# Designing a minibinder for a ribonuclease P protein

A phenylalanine on a helix of the target, the ribonuclease P protein component from Floricoccus, marks the site, with hydrophobic strand residues beside it and lysines and arginines around it. The binder has 94 residues.

Target sequence: MKKSYRIKSSQDFQRILGKKDTFANRKFVIYKDEASEKHYRVGISVGKKIGNAVTRNRVKRLVRHSLMEFSPNIENFDFLVIVRVGVEDLDFTEIKKNLKHALKHAEIYRDGDLS

Starting binder: QKKKEEQAIAQFKLALEILSEYLDDDGDDDDDDDDDDIIFKAFIKYIIIQALSKFPKLPKLFKKFLNKLSPKQRKKVEKEAKKAYKEYKKKLNQ

This is the structural model for those sequences.
Amino acid sequence: MKKSYRIKSSQDFQRILGKKDTFANRKFVIYKDEASEKHYRVGISVGKKIGNAVTRNRVKRLVRHSLMEFSPNIENFDFLVIVRVGVEDLDFTEIKKNLKHALKHAEIYRDGDLS
Amino acid sequence: QKKKEEQAIAQFKLALEILSEYLDDDGDDDDDDDDDDIIFKAFIKYIIIQALSKFPKLPKLFKKFLNKLSPKQRKKVEKEAKKAYKEYKKKLNQ
């Protein structure tokens, strides 16, 4: 994922959290705000309770890969993906399914099919 | 007005739940990813700003949350909350 698509500043995190536009399922919490750029930007957060550094880095990689796969369907927002306890036990397919579910309900992911 | 307060309470409770998921680290600070530490501090700041809002239930919820923490966890949260409070007050004086 390109660095320009990542949210890293404390000010941006505080802004997005303060918008109070959120959705949560069992594995992810999504916070959303209007885009600051002409493309989406995302911050990924994995708490220390998830596991050690190796485990947390694996989870971050799988979430980033999921977002890259979802990229054509992601609406132009600034958003945070907060990982909940239990994600560390999921394989890649399960992570994609749960993350997509959260992003759809947050109105960030849009299917390309108009059926 | 009451609907806005109910939404604020729900959002505040969710933020406290997320914060608790950052606190059950029994080990040392690994220092391998500063982004998670930044987000932990951002949640603390968000919680403090909301607890200082018009909605008196929010500071009560924060106190209840603190009472559930271990002494070590509570000290960590209170340390960061004190920093966030000072920063918030400093911005109000600008």

That phenylalanine, target F13, faces the binder's second helix. Every structure and binding verdict here comes from computation rather than experiment. Each round makes substitutions in the template, the best design so far, and is judged against it.

## Round 1

Problem: Could L14M+I38V+K76L weaken the interaction with the target?

Solution: Unlikely; predicted binding stays similar, and the template stands. In helix 2, the smaller V38 still rests against target S10 and F13. In helix 1, M14 only grazes target V29, where leucine packs. L76 removes a positive charge near target K48, with no net gain for the combination.

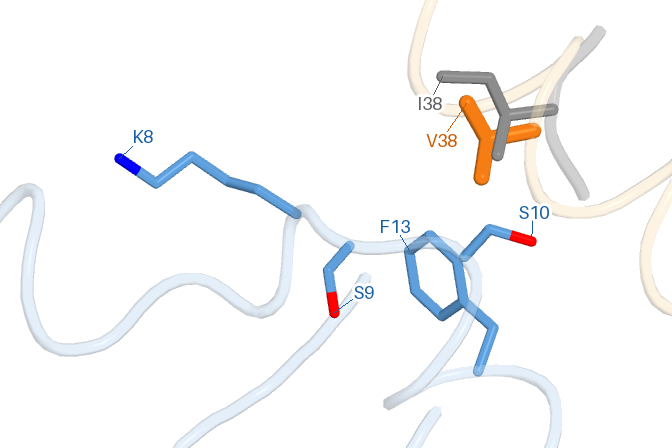
I38V near target S10 and F13, with the old side chain gray, the new one orange and target residues blue. Here and below, any dashes link polar atoms that lie close in one sampled model; a bond that most other predictions lack is treated as absent in the text.

## Round 2

Problem: Would you expect I38T+I39F to destabilise the binder–target complex?

Solution: No, the complex is predicted to be greatly stabilised, and this becomes the template. T38 keeps isoleucine's contacts with target S10 and F13. Next to it, F39 retains target F13 and S45 and also reaches L17 and I82. The larger ring plausibly fills this hydrophobic patch better, though the two substitutions share the credit.

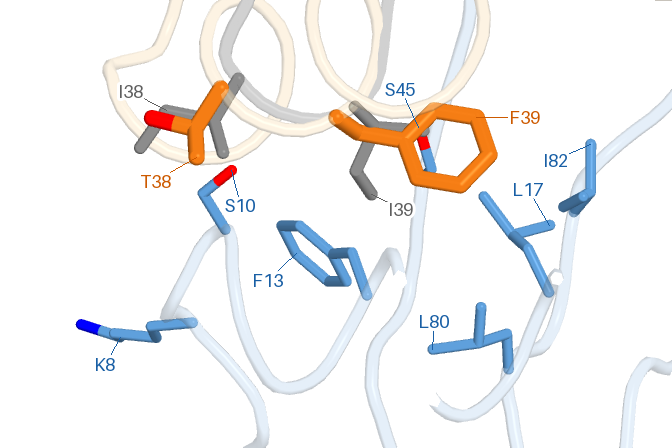
I38T+I39F among target S10, F13, L17, S45 and I82.

## Round 3

Problem: Which tag fits I18R+E21M+Y46S: better, worse or tie?

Solution: Worse, by a large predicted margin, so the template stays. In the template, I18 touches target V29, E21 hydrogen-bonds to the target backbone, and Y46 covers target L17, G18, K20 and Y31. The variant cannot be placed reliably, so its contacts are unknown. Putting a charge against valine and removing an aromatic ring are both possible costs.

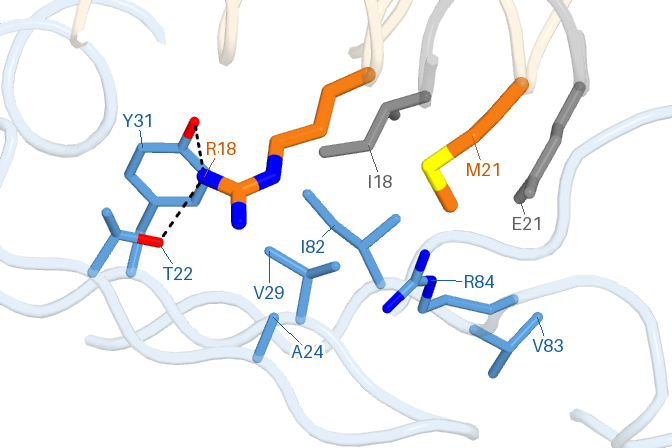
I18R+E21M with target V29, Y31, I82 and R84.

## Round 4

Problem: Could I18M+E21Q+F39V weaken the interaction?

Solution: Yes, predicted binding falls sharply, and the variant is dropped. M18 adds target I82, and Q21 makes further bonds to the target backbone. V39, however, touches only target F13, giving up L17, S45 and I82. That shorter reach may outweigh the gains in helix 1.

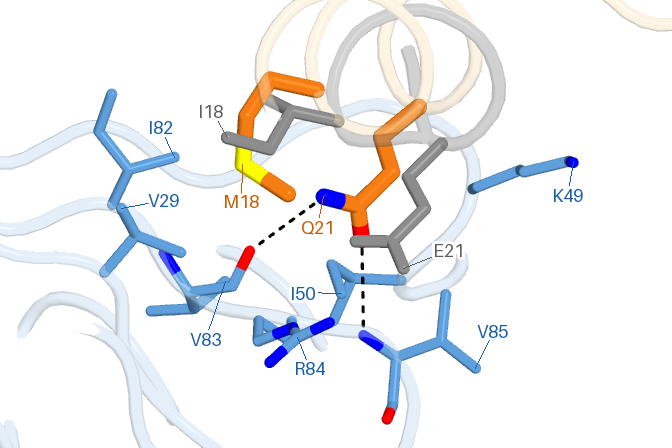
I18M+E21Q beside target V29, K49, I82 and V85.

## Round 5

Problem: Would you expect E17M+D32L+F39I to destabilise the complex?

Solution: Yes, the modelled complex is less stable, so the template remains. M17 trades a salt bridge to target R84 for simple packing, while loop residue L32 gains target G47 and K48. Restoring isoleucine at 39 gives up target L17 and I82, again suggesting that the ring fits better.

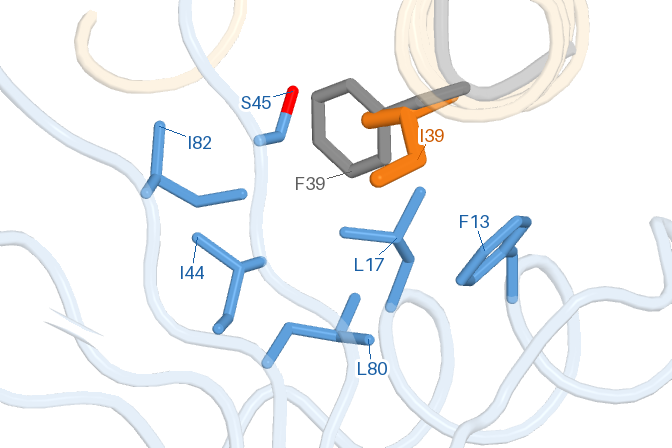
F39I facing target F13, L17, S45 and I82.

## Round 6

Problem: Is L23W+T38Y+Y46I better, worse or a tie?

Solution: Far worse in the prediction, and it is discarded. Despite their bulk, W23 only skims target K48 and K49, and Y38 meets the same partners as threonine. I46 keeps target L17 but loses G18, K20 and Y31, perhaps because a branched chain cannot cover what a flat ring does. Binder Y22 also loses its hydrogen bond to target S45.

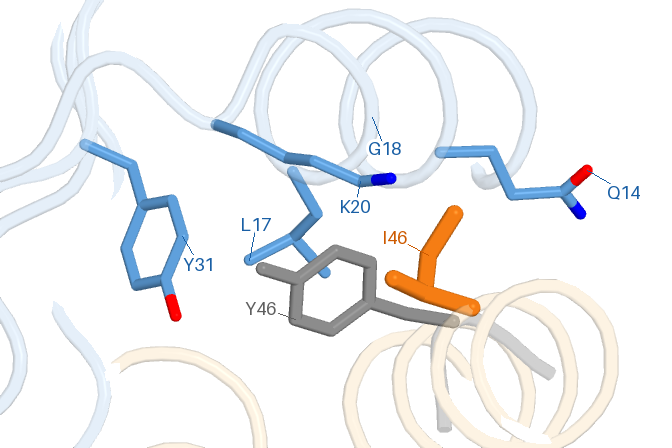
Y46I alongside target L17, G18, K20 and Y31.

## Round 7

Problem: Could L14W+K76D weaken the interaction?

Solution: Yes, it is predicted to weaken greatly, and the template holds. W14 keeps target A24 and V29 and adds R84, while D76 removes the like charge near target K48. Elsewhere, binder Q11 loses its bond to target K20, and binder Y46 leaves target Y31. These contacts do not readily explain so large a drop.

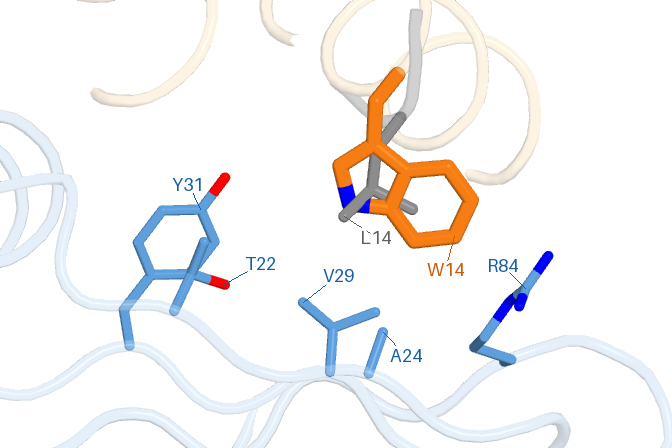
L14W near target A24, V29 and R84.

## Round 8

Problem: Would you expect Q11E+E21L+D24T to destabilise the complex?

Solution: No, the computed complex is more stable, and all three substitutions enter the template. L21 gives up target V85 but bonds backbone to backbone with target K48 as well as K49. In the loop, T24 settles against target K48, which aspartate only brushes. E11 loses glutamine's bond to the target K20 backbone. A closer fit around target K48 may account for the gain.

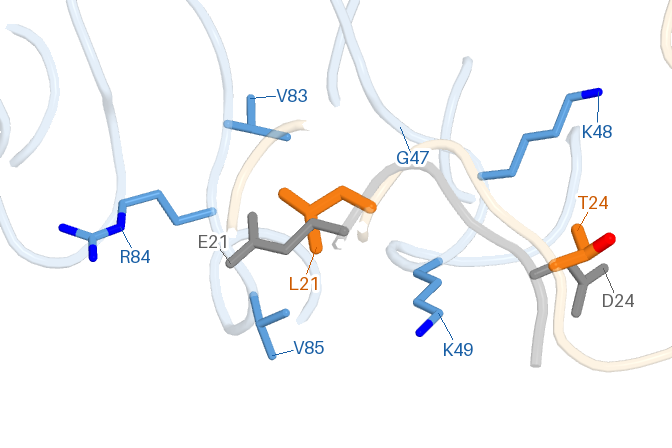
E21L+D24T beside target K48, K49 and V85.

## Round 9

Problem: Which tag suits L14A+Y22M+D31E: better, worse or tie?

Solution: Worse, as predicted binding goes, so nothing carries forward. A14 no longer reaches target V29. M22 loses tyrosine's hydrogen bond to target S45 and its close fit against V46 and G47. E31 keeps the negative charge but not the salt bridge to target R56. Any of these losses could contribute.

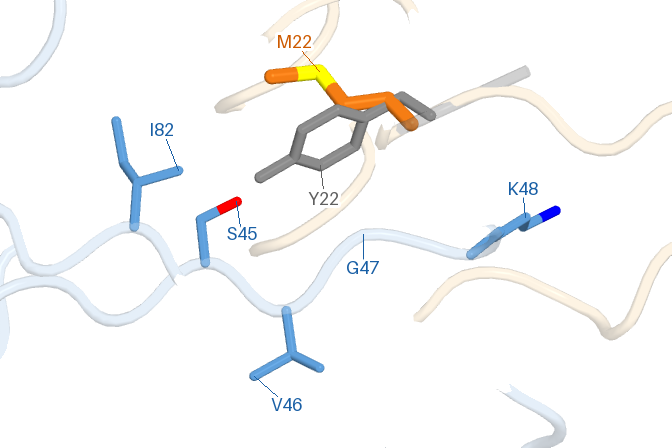
Y22M by target S45, V46 and G47.

## Round 10

Problem: Could D29S+D35Q+K45R weaken the interaction?

Solution: Yes, weaker binding is expected, and the template is unchanged. S29 lets go of target K48, and R45 loosens lysine's contact with target Q14. Q35 stays against target K8 and gains a bond to the I7 backbone, but binder D36 loses its hydrogen bonds to target S45 and V46. Removing acidic groups may suit this basic surface poorly.

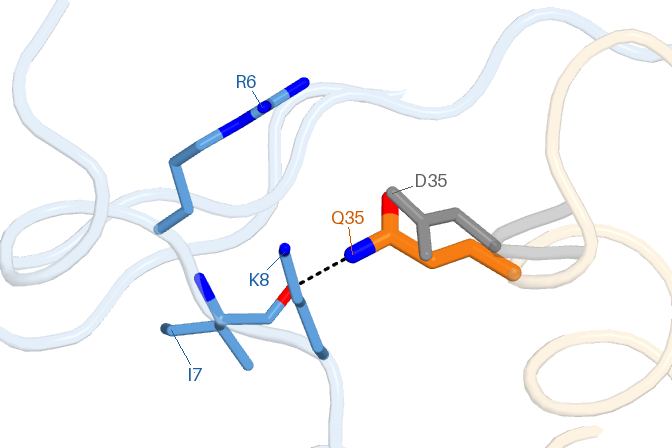
D35Q next to target R6, I7 and K8.

## Round 11

Problem: Would you expect S20G+S53L to destabilise the complex?

Solution: Yes, severely in the prediction, so the variant is set aside. Binder position 20 hardly meets target K49 either way, and L53 gains only a glancing contact with target K20. Binder Y22 and D36 both lose their contacts with target V46. The effect may be indirect, with flexible glycine loosening helix 1.

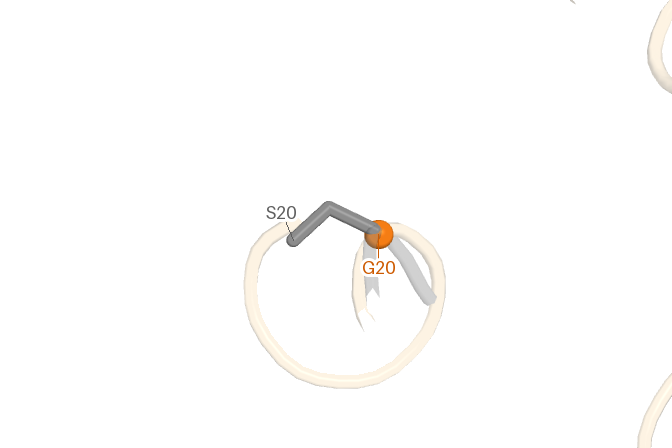
S20G, with no target residue near enough to draw.

## Round 12

Problem: Would you tag Y22T+D29S better, worse or tie?

Solution: Worse by computation, and the template stays. Both new residues merely brush target K48. T22 has a hydroxyl but seems too short to replace tyrosine at target S45, V46 and G47. Binder D36 again loses its bonds to that stretch.

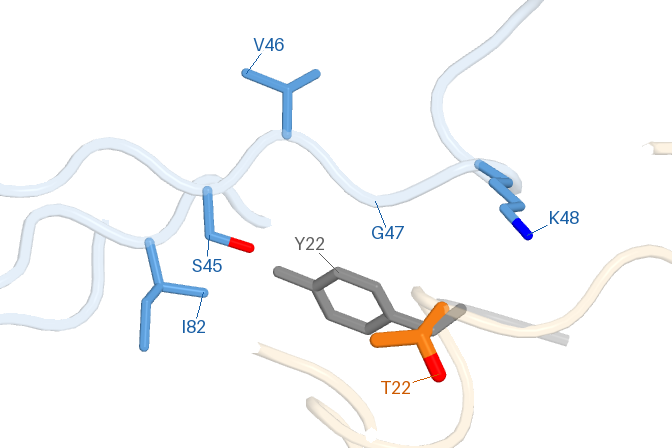
Y22T near target S45, V46, G47 and K48.

## Round 13

Problem: Could D35R+Y46R weaken the interaction?

Solution: Yes, modelled binding is much weaker, and neither substitution is kept. R46 preserves tyrosine's contacts with target L17 and Y31 and adds bonds to the target backbone. R35 still touches target K8 but now puts positive charge near both K8 and K60, making repulsion a reasonable suspect.

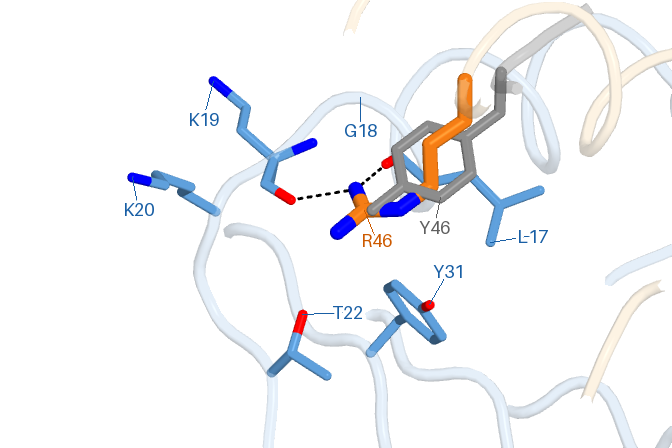
Y46R beside target L17, K19 and Y31.

## Round 14

Problem: Would you expect E11D+E17Q+S20T to destabilise the complex?

Solution: Yes, a large loss of stability is predicted, so the template stands. D11 and T20 remain at the fringe of the interface, while Q17 replaces the salt bridge to target R84 with a hydrogen bond. Aspartate and threonine are poor helix formers and may unsettle helix 1, but the contacts leave the size of the loss unexplained.

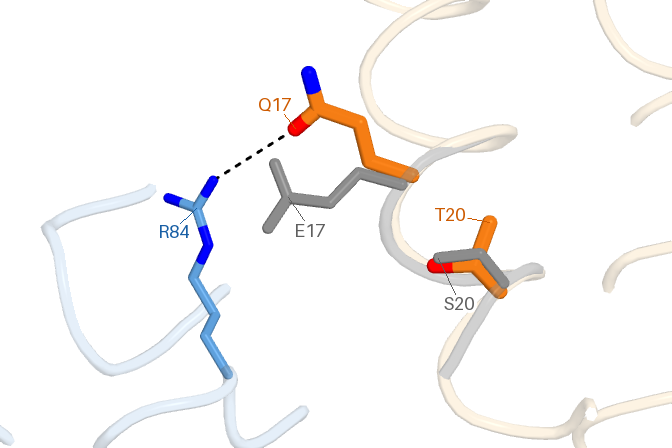
E17Q+S20T with target R84.

## Round 15

Problem: Is Q1S+D32M+F43L better, worse or a tie?

Solution: Better in the prediction, and it becomes the template. Binder position 1 makes no lasting contact either way. M32 lies against target K48, where aspartate has no stable partner. L43 keeps target L17 but releases Y31. Binder D31 gains a backbone hydrogen bond to target R56, and binder Q50 bonds to target K20. A better seated loop may help, though no substitution is tested alone.

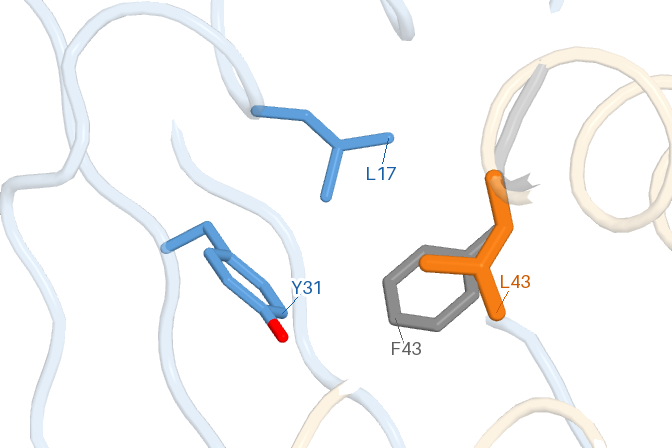
F43L facing target L17 and Y31.

## Round 16

Problem: Could E11Q+E17Y+D31Q weaken the interaction?

Solution: Unlikely; it is expected to stay similar, and the template is retained. The salt bridges to target R84 and R56 disappear, but Y17 lies along R84 and hydrogen-bonds to it, and Q31 keeps the backbone bond to R56. Q11 moves from grazing target K20 to resting on it and bonding to T22. These gains may offset the lost charge pairs.

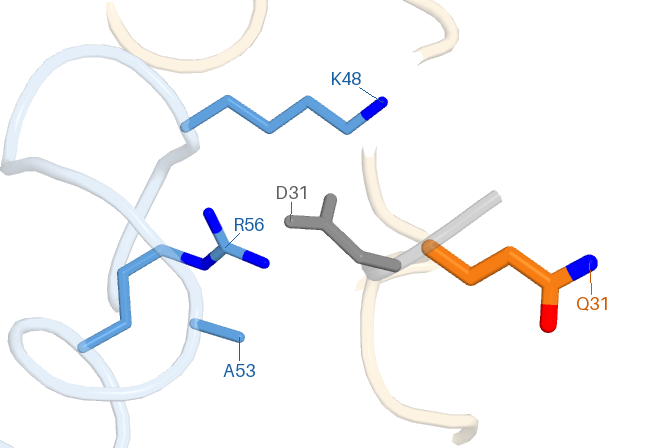
D31Q near target K48, A53 and R56.

## The resulting design

The best design comes from round 15 and carries Q1S+Q11E+E21L+D24T+D32M+I38T+I39F+F43L. It is predicted to bind far better than the start, and its interface is modelled with confidence.

Final binder: SKKKEEQAIAEFKLALEILSLYLTDDGDDDDMDDDDDTFFKALIKYIIIQALSKFPKLPKLFKKFLNKLSPKQRKKVEKEAKKAYKEYKKKLNQ

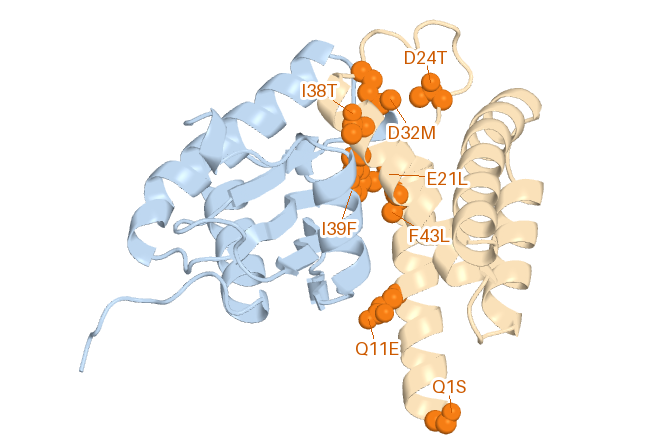
The whole final complex, with the target pale blue, the binder pale orange and side chains that differ from the start as orange spheres.

## What this target wants

Because substitutions come in groups, preferences at single positions are inferences. In binder helix 2, the predictions favor an aromatic F39 across target F13, L17, L80 and I82, with a compact residue at 38, leucine at 43 and tyrosine at 46. In helix 1, they favor aliphatic L14 and I18 over target V29, the L21 backbone paired with target K48 and K49, and Y22 reaching target S45.

Around this core, the predictions favor acids facing basic residues: binder D33 and D36 at target K60, and binder D35 at target R6 and K8. Loss of the bond from binder D36 to the target V46 backbone repeatedly accompanies poorer designs. The salt bridges of binder E17 and D31 appear replaceable when other contacts compensate, and uncharged T24 and M32 suit target K48.

The predictions argue against shrinking binder positions 22 or 39, replacing the tyrosine at 46, placing arginine at 18 or 35, and putting poor helix formers at 20.